Side-chain changes in a nanobody against a Bacillales post-transcriptional regulator

The target was a post-transcriptional regulator from Bacillales.

Target sequence, possibly a single domain of the protein: MIEELCISKAKEFRLIGYEYVTGEDIWDCVSEKYKKNGNPALHKVVNDILSLKSTQFMNWMTLSVYKGPPR

Starting nanobody, numbered sequentially rather than by an antibody scheme: EVQLQASGGGFVQPGGSLRLSCAASGYTFSFYNMGWFRQAPGKEREFVSAIRALFGGKTYYADSVKGRFTISRDNSKNTVYLQMNSLRAEDTATYYCAPVRRFGNGGFVPLDDYWGQGTQVTVSS

The predicted pose of the binder on its target:
């Protein structure tokens, strides 16, 4: 279910014009916040995927490129 | 609190093998990609390998280790492994594990600056 939701969200973003977005990218973006906030309930994970906006995702992608290699 | 415990290093002759383990706690291990990095004295830390949490557990390797190293994970044990075969002197380094995410066009970076102690691998005759 999580994988299928991420794949569907990626397709949605590709239709808007972000041609190279994958379900893996969606999951990497959504899950980053859970490291600090422990073990989220499934319904929160589902809601976070469904509510992800393209502007939020693109901002996250931009910051990812900027951070550079591990220290 | 997130904790990462790498182990399984040692001294080995060229051509030998070692298996590294990394036990993780303090977060939902099954949600996160895991990666291995290494750092030799006087060099920058470099990416070795990564394995995805989802999407069939897709694996990634630096060109220098491809075909010799194999990453795997066991979510029931909160553990990621690195099987290292055909070891060479240039593989000598401290090896670190971390939860990772995509960086740019194909690399991986750790989610945080937490590295733990790492485990030493020394390949020498």
């Amino acid at each position: 279910m999580i994988e299928e939701l991420c794949i569907s969200k990626a397709k949605e973003f590709r239709l808007i014009g972000y041609e190279y977005v994958t379900g893996e990218d969606i999951w990497d973006c959504v899950s980053e916040k859970y490291k600090k906030n422990g073990n989220p309930a499934l319904h929160k994970v589902v809601n976070d995927i469904l509510s992800l906006k393209s502007t939020q995702f693109m901002n996250w992608m931009t910051l990812s490129v900027y951070k550079g290699p591990p220290r | 609190e997130v904790q990462l415990q790498a182990s399984g290093g040692g001294f080995v002759q060229p051509g030998g093998s070692l298996r590294l383990s990394c036990a993780a706690s303090g977060y939902t291990f099954s949600f996160y990609n895991m990666g291995w990095f290494r750092q030799a004295p006087g060099k920058e830390r470099e990416f070795v390998s990564a394995i995805r949490a989802l999407f069939g557990g897709k694996t990634y390797y630096a060109d220098s280790v491809k075909g010799r190293f194999t990453i795997s994970r066991d979510n029931s044990k909160n553990t990621v492994y690195l099987q290292m075969n055909s070891l060479r002197a240039e593989d000598t380094a401290t090896y670190y594990c971390a939860p990772v995410r995509r960086f740019g066009n194909g690399g991986f970076v750790p989610l945080d600056d937490y590295w733990g102690q790492g485990t030493q691998v020394t390949v020498s005759s």

Every structure and binding effect described here was a computed prediction, not a measurement.

The first variant changed leucine 54 to phenylalanine in the binder's CDR2, and it was predicted to bind better than the starting design. Leu54 had rested against the target's Glu3 and Trp27. The larger ring kept both contacts and also reached Ile2, probably covering more nonpolar surface. CDR1 gained backbone hydrogen bonds to the target's Gly38 and Asn39 while giving up some contact with Ser31 and Tyr34. This variant became the current lead.

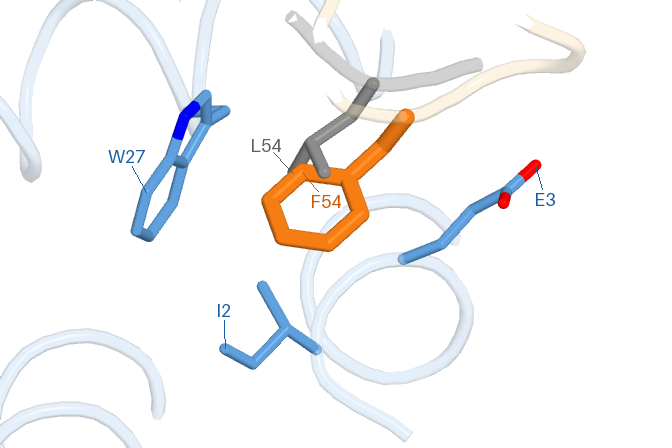
Leucine 54 to phenylalanine, with the old side chain in gray, the new one in orange and the target's Ile2, Glu3 and Trp27 in blue. Here and below, any dashes link polar atoms that lie close in one sampled model; the text counts only contacts that most of the models share.

Changing phenylalanine 31 to tryptophan in CDR1, together with glycine 107 to arginine in CDR3, was predicted to boost binding. Trp31 kept a backbone hydrogen bond to the target's Trp27 and contacts with Ile2 and Pro40, and extended to Leu42 and Val45, a hydrophobic patch suited to a broad indole ring. Arg107 met the target's Pro69, where glycine had made no lasting contact. Either change could have been responsible, and both were carried forward.

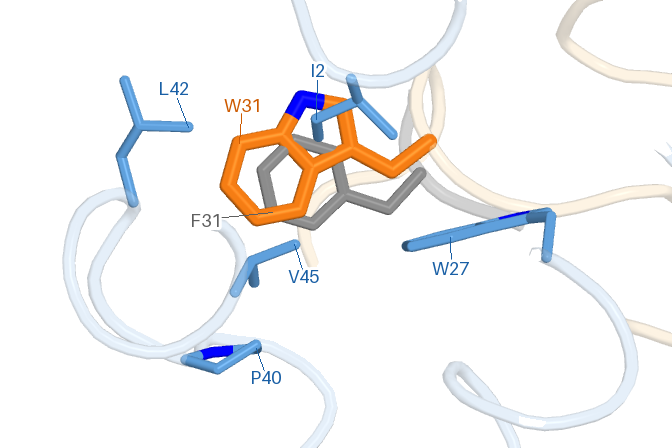
Phenylalanine 31 to tryptophan, with the target's Ile2, Trp27, Pro40, Leu42 and Val45.

A variant combining tryptophan 31 to glutamate with leucine 111 to valine in CDR3 underperformed the current lead in silico by a wide margin. Glu31 held none of the tryptophan's contacts, as might be expected of a charged group beside a hydrophobic patch. Val111 touched the target's Lys36 instead of Lys35. The binder also shifted, and CDR1 lost backbone hydrogen bonds to the target's Gly38 and Asn39. Neither change was kept.

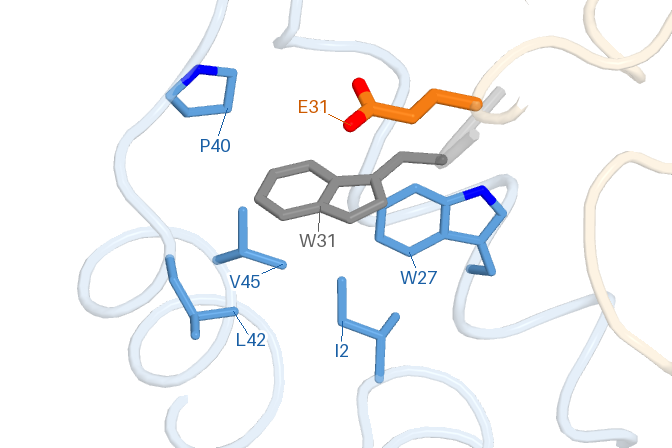
Tryptophan 31 to glutamate, with the target's Ile2, Trp27, Pro40, Leu42 and Val45.

With arginine 52 changed to serine in CDR2, the nanobody was predicted to bind far worse. Arg52 had lain along the target's Glu24 and formed a salt bridge with Asp28. Serine offered a hydrogen bond to Glu24 but had neither the reach nor the charge for that bridge. The binder's Tyr60 and Arg102 also engaged Glu24, apparently without making up the loss, and its Phe55 lost contact with the target's Trp27. Arg52 stayed.

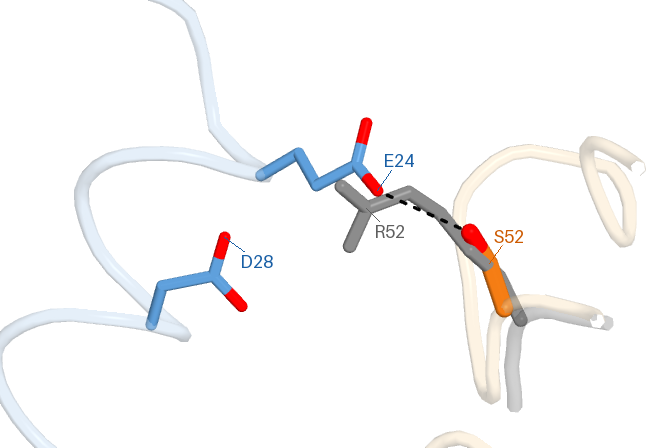
Arginine 52 to serine, beside the target's Glu24 and Asp28.

Changing arginine 52 to threonine was predicted to diminish binding sharply. Threonine only grazed the target's Glu24 and made no bridge to Asp28, and the binder's Phe55 again parted from the target's Trp27. New salt bridges ran from the binder's Lys58 to Glu24 and from its Arg102 to Asp28, which suggested that pairing these target acids from elsewhere could not replace Arg52. The current lead was unchanged.

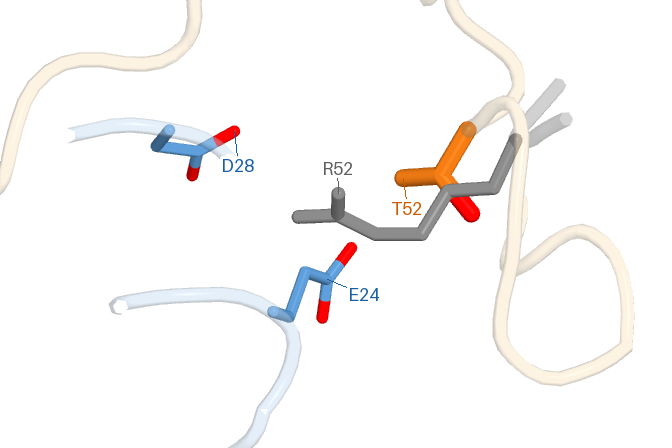
Arginine 52 to threonine, beside the target's Glu24 and Asp28.

The change of phenylalanine 55 to tyrosine in CDR2 was predicted to destabilize the complex severely. Phe55 had sat among the target's Glu3, Ile7, Gly23, Glu24 and Trp27. Tyrosine kept most of these neighbors and hydrogen-bonded to the backbone of Glu24, but lost Trp27. Accommodating a hydroxyl there may have cost more in ring contact and desolvation than the new bond returned. Phe55 was retained.

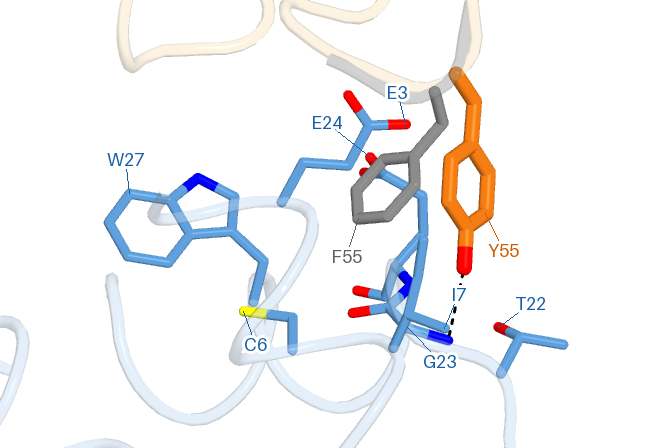
Phenylalanine 55 to tyrosine, among the target's Glu3, Cys6, Ile7, Thr22, Gly23, Glu24 and Trp27.

Tyrosine 32 to serine in CDR1 came with arginine 102 to serine in CDR3, and the pair greatly underperformed in silico. Tyr32 had leaned on the target's Tyr34 and Gly38 and hydrogen-bonded to the Gly38 backbone, whereas Ser32 had no stable partner. Ser102 made a backbone hydrogen bond to the target's Asp28, which arginine had only brushed. Losing the ring was a plausible cause, though it was not tested alone. Both changes were dropped.

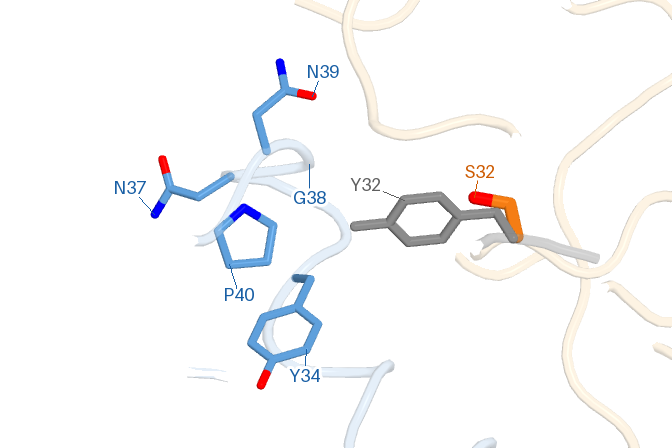
Tyrosine 32 to serine, near the target's Tyr34 and the loop from Asn37 to Pro40.

In CDR3, changing aspartate 112 to phenylalanine was predicted to stabilize the complex. Asp112 had touched the target's Lys35 and formed a salt bridge with Lys36. Phenylalanine gave up the bridge and lay against Lys35 and Gly38, while the binder's Arg102 gained a backbone hydrogen bond to the target's Asp28. Salt bridges open to water often contribute little, so covering this loop with a ring may have been worth more. The variant became the current lead.

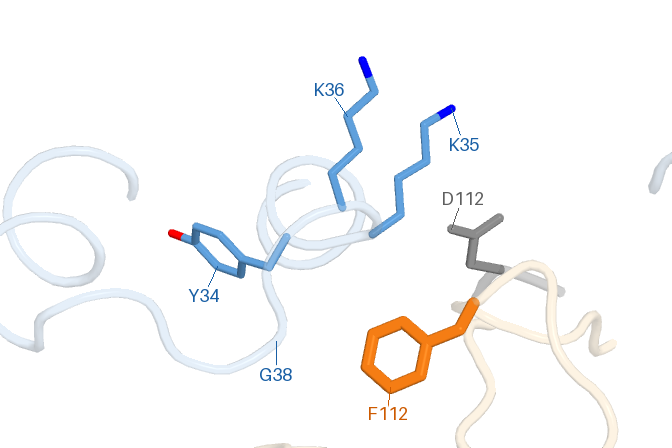
Aspartate 112 to phenylalanine, with the target's Tyr34, Lys35, Lys36 and Gly38.

Lysine 58 to arginine in CDR2, paired with aspartate 113 to asparagine in CDR3, left predicted binding about the same. Arg58 formed a salt bridge with the target's Glu24, which lysine had scarcely reached, and the binder's Arg52 bridged to the same acid. Position 113 had no persistent target contact in either form. The extra charge pairing brought no evident benefit, and the current lead stood.

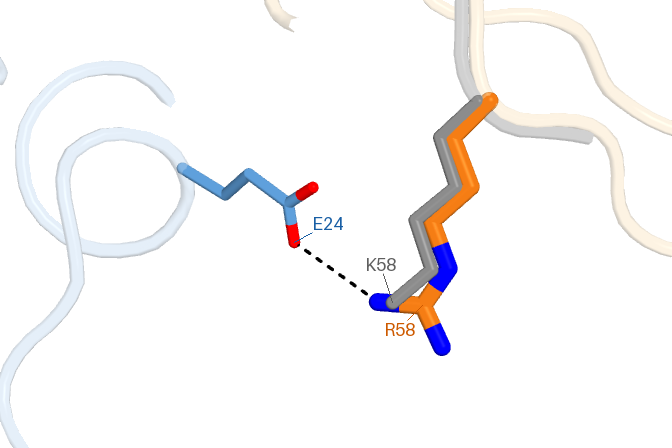
Lysine 58 to arginine, beside the target's Glu24.

The next variant combined tyrosine 32 to phenylalanine, lysine 58 to arginine, glycine 104 to proline and aspartate 113 to asparagine, and it outperformed the current lead in silico. Without the hydroxyl, Phe32 lost its hold on the target's Gly38 and settled against Trp27, Ser31 and Tyr34. In CDR3, Pro104 traded glycine's backbone hydrogen bond to the target's Ser64 for close contact with Trp60, Met61 and Ser64, and may also have stiffened the loop.

Arg58 again bridged to the target's Glu24, and Asn113 skimmed the target's Arg71. Because those two changes had been neutral as a pair, the gain probably involved Phe32, Pro104 or both. All four passed into the current lead.

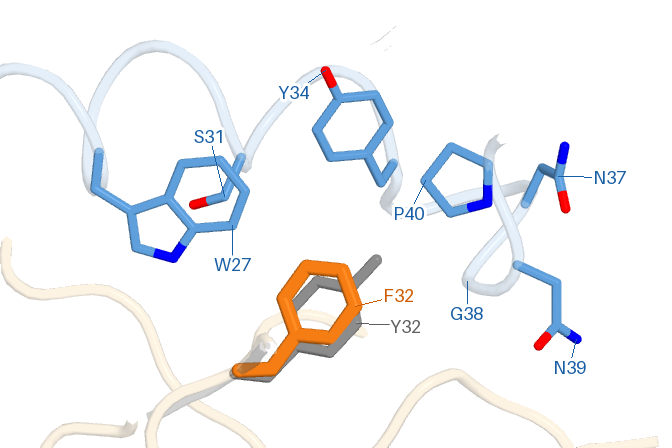
Tyrosine 32 to phenylalanine, with the target's Trp27, Ser31, Tyr34 and the loop from Asn37 to Pro40.

A nanobody carrying glycine 26 to threonine in CDR1 and arginine 107 to tyrosine was predicted to bind worse. Thr26 preserved the backbone hydrogen bond to the target's Asn39, and Tyr107 still met the target's Pro69, so the changed residues' own contacts did not explain the result. Among other small rearrangements, the binder's Phe55 and Phe103 lost touch with the target's Cys6 and Gly68, respectively. The variant was set aside.

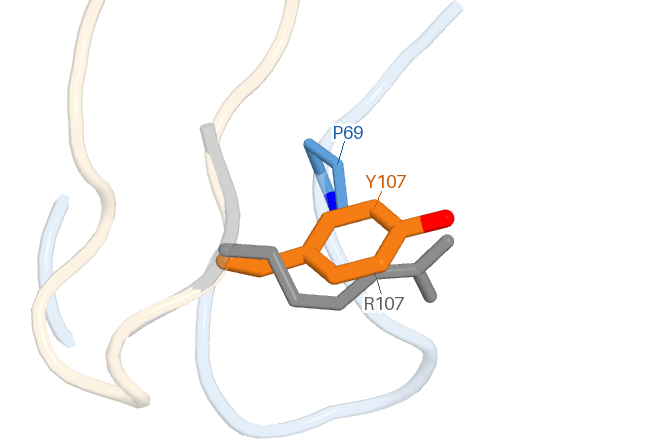
Arginine 107 to tyrosine, beside the target's Pro69.

Together, threonine 28 to aspartate in CDR1 and phenylalanine 103 to glycine in CDR3 were predicted to diminish binding. Thr28 had hydrogen-bonded to the target's Gly38 and Asn39 through both side chain and backbone, and of these bonds Asp28 kept only the backbone link to Gly38. Phe103 had covered the target's Ser64, Gly68, Pro69 and Pro70, contacts that glycine could not supply. Hydrogen bonds from the binder's Asn33 and Arg102 to the target's Asp28 also disappeared. The two effects could not be separated, and neither change was adopted.

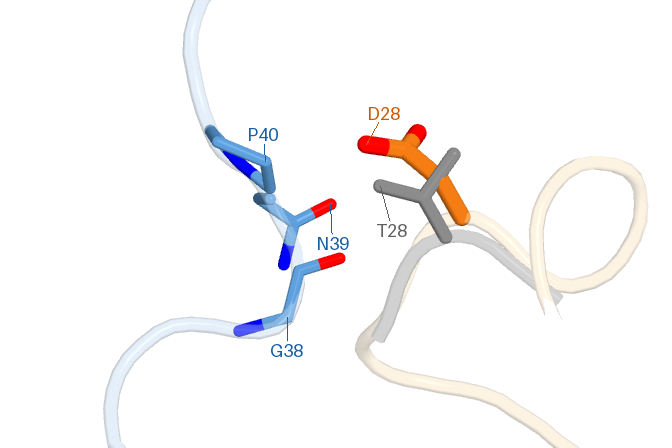
Threonine 28 to aspartate, with the target's Gly38, Asn39 and Pro40.

Threonine 28 to aspartate and phenylalanine 103 to glycine were then joined by tryptophan 31 to leucine and arginine 52 to leucine, in a variant that underperformed the current lead in silico. Leu31 kept the backbone bond to the target's Trp27 and touched Pro40, but fell short of Ile2, Leu42 and Val45. Leu52 lay against the target's Glu24 with no bridge to Asp28. Asp28 made only backbone hydrogen bonds, and Gly103 had no regular partner. The contacts did not explain why the setback was milder than with serine or threonine alone at position 52. None of these changes was kept.

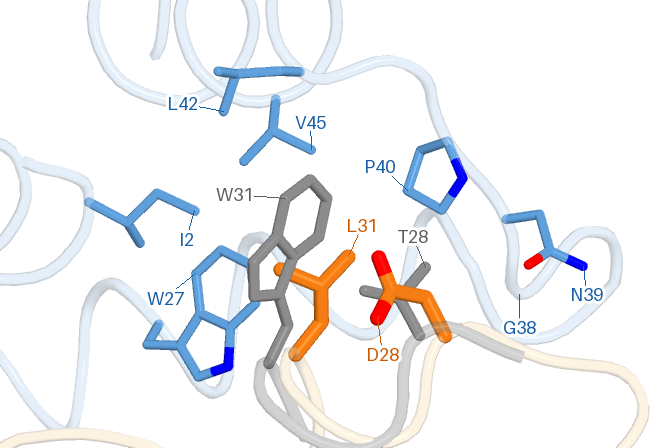
Tryptophan 31 to leucine and threonine 28 to aspartate, with the target's Ile2, Trp27, Gly38, Asn39, Pro40, Leu42 and Val45.

Changing phenylalanine 54 to proline was predicted to destabilize the complex. Proline still touched the target's Trp27 but no longer reached Ile2 or Glu3. As with the original leucine, a smaller side chain seemed to cover too little of this surface, and proline may also have constrained the CDR2 backbone. Phe54 remained.

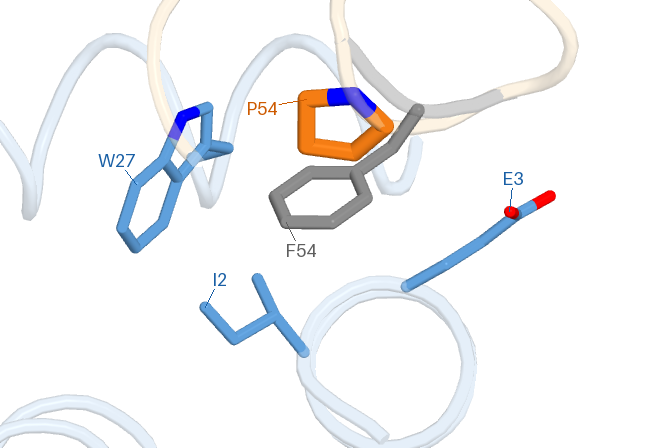
Phenylalanine 54 to proline, with the target's Ile2, Glu3 and Trp27.

When phenylalanine 54 to aspartate was combined with phenylalanine 103 to leucine, the nanobody was predicted to bind much worse. Asp54 lost the target's Ile2 and Glu3 and made only glancing contact with Trp27, and its charge may have been repelled by Glu3. Leu103, although hydrophobic, sustained none of the ring's contacts with the target's Ser64 and Gly68 to Pro70. Either loss could have dominated, and the current lead kept both phenylalanines.

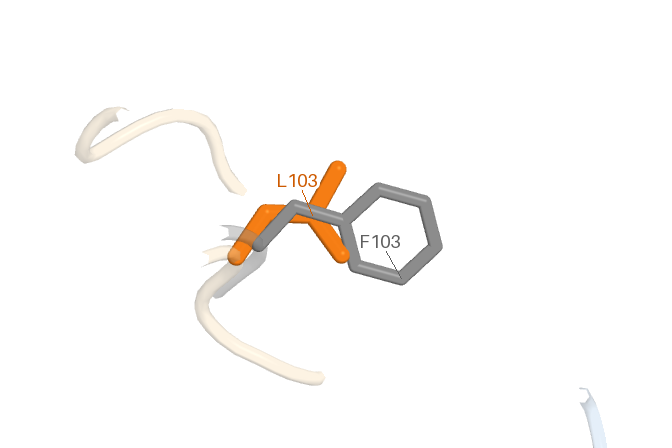
Phenylalanine 103 to leucine, with the old binder laid onto the new pose and no target residue near enough to be drawn.

A variant with phenylalanine 55 changed to tryptophan roughly matched the current lead in silico. Trp55 kept the backbone hydrogen bond to the target's Glu3 and the contacts with Glu3, Cys6, Gly23, Glu24 and Trp27, losing only Ile7. The site appeared to tolerate a larger ring that stayed against Trp27, as tyrosine had not. With no clear gain, Phe55 was left in place.

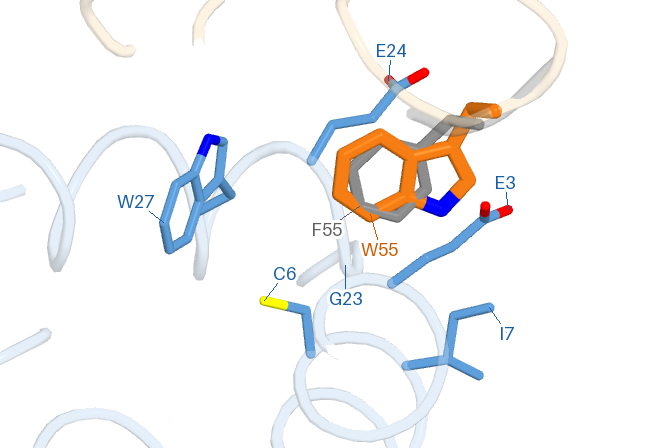
Phenylalanine 55 to tryptophan, among the target's Glu3, Cys6, Ile7, Gly23, Glu24 and Trp27.

Pairing tryptophan 31 to isoleucine with phenylalanine 55 to tyrosine was predicted to diminish binding. Ile31 rested against the target's Trp27 and kept the backbone bond to it, but left Ile2, Pro40, Leu42 and Val45. Tyr55 hydrogen-bonded to the backbone of the target's Gly23 and lost Cys6 and Trp27. Both patterns echoed earlier variants, though the share of each was unknown, and neither change was carried forward.

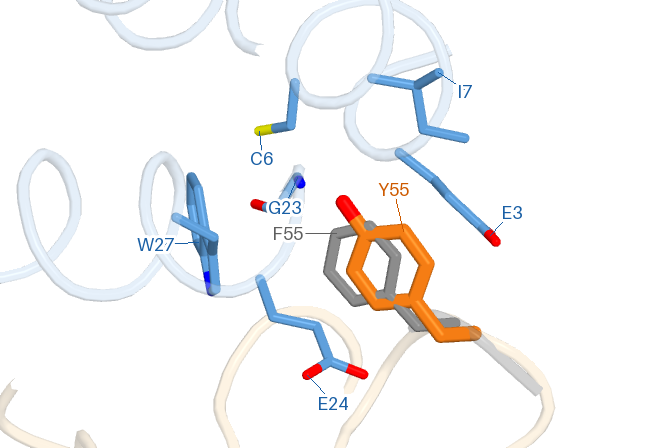
Phenylalanine 55 to tyrosine, among the target's Glu3, Cys6, Ile7, Gly23, Glu24 and Trp27.

The best design overall was the tenth variant, which was predicted to bind far better than the starting nanobody, with a confidently modeled interface. It differed from the start in carrying Trp31, Phe32, Phe54, Arg58, Pro104, Arg107, Phe112 and Asn113.

Final sequence: EVQLQASGGGFVQPGGSLRLSCAASGYTFSWFNMGWFRQAPGKEREFVSAIRAFFGGRTYYADSVKGRFTISRDNSKNTVYLQMNSLRAEDTATYYCAPVRRFPNGRFVPLFNYWGQGTQVTVSS

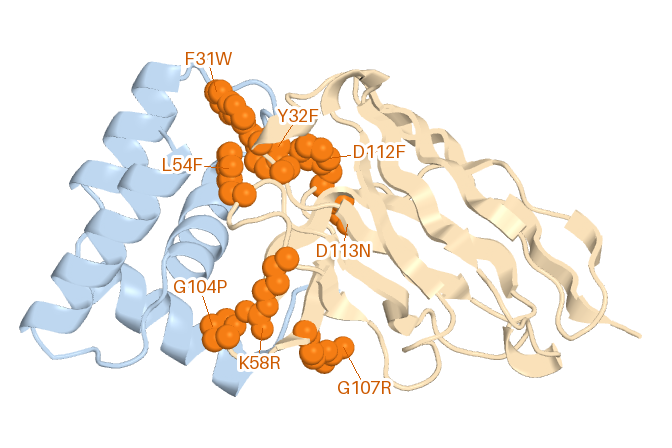
The whole final complex, with the target in pale blue, the binder in pale orange and the side chains that differ from the start as orange spheres.

The predictions favored a binder that set aromatic rings on and around the target's Trp27. Binder position 31 did best with tryptophan, which spanned the target's Ile2, Pro40, Leu42 and Val45. The binder's position 54 favored phenylalanine, 55 accepted phenylalanine or tryptophan, and 32 held a ring in every lead. The main polar anchor appeared to be Arg52, bridging to the target's Asp28, with Thr28 adding hydrogen bonds to the target's Gly38 and Asn39. In CDR3 the favored side chains were largely nonpolar: Phe112 against the target's Lys35 and Gly38 and, on the less direct evidence of combined changes, Phe103 and Pro104 against the target's stretch from Trp60 to Pro70.

The predictions argued against short polar residues at binder position 52, tyrosine at 55 and proline at 54. Variants that included smaller or acidic side chains at 31, serine at 32, aspartate at 28 or 54, or loss of the ring at 103 also fared worse in silico, although those changes were never tried alone. Extra salt bridges to the target's Glu24 showed no clear predicted benefit, and new hydrogen bonds did not appear to compensate for lost aromatic contact.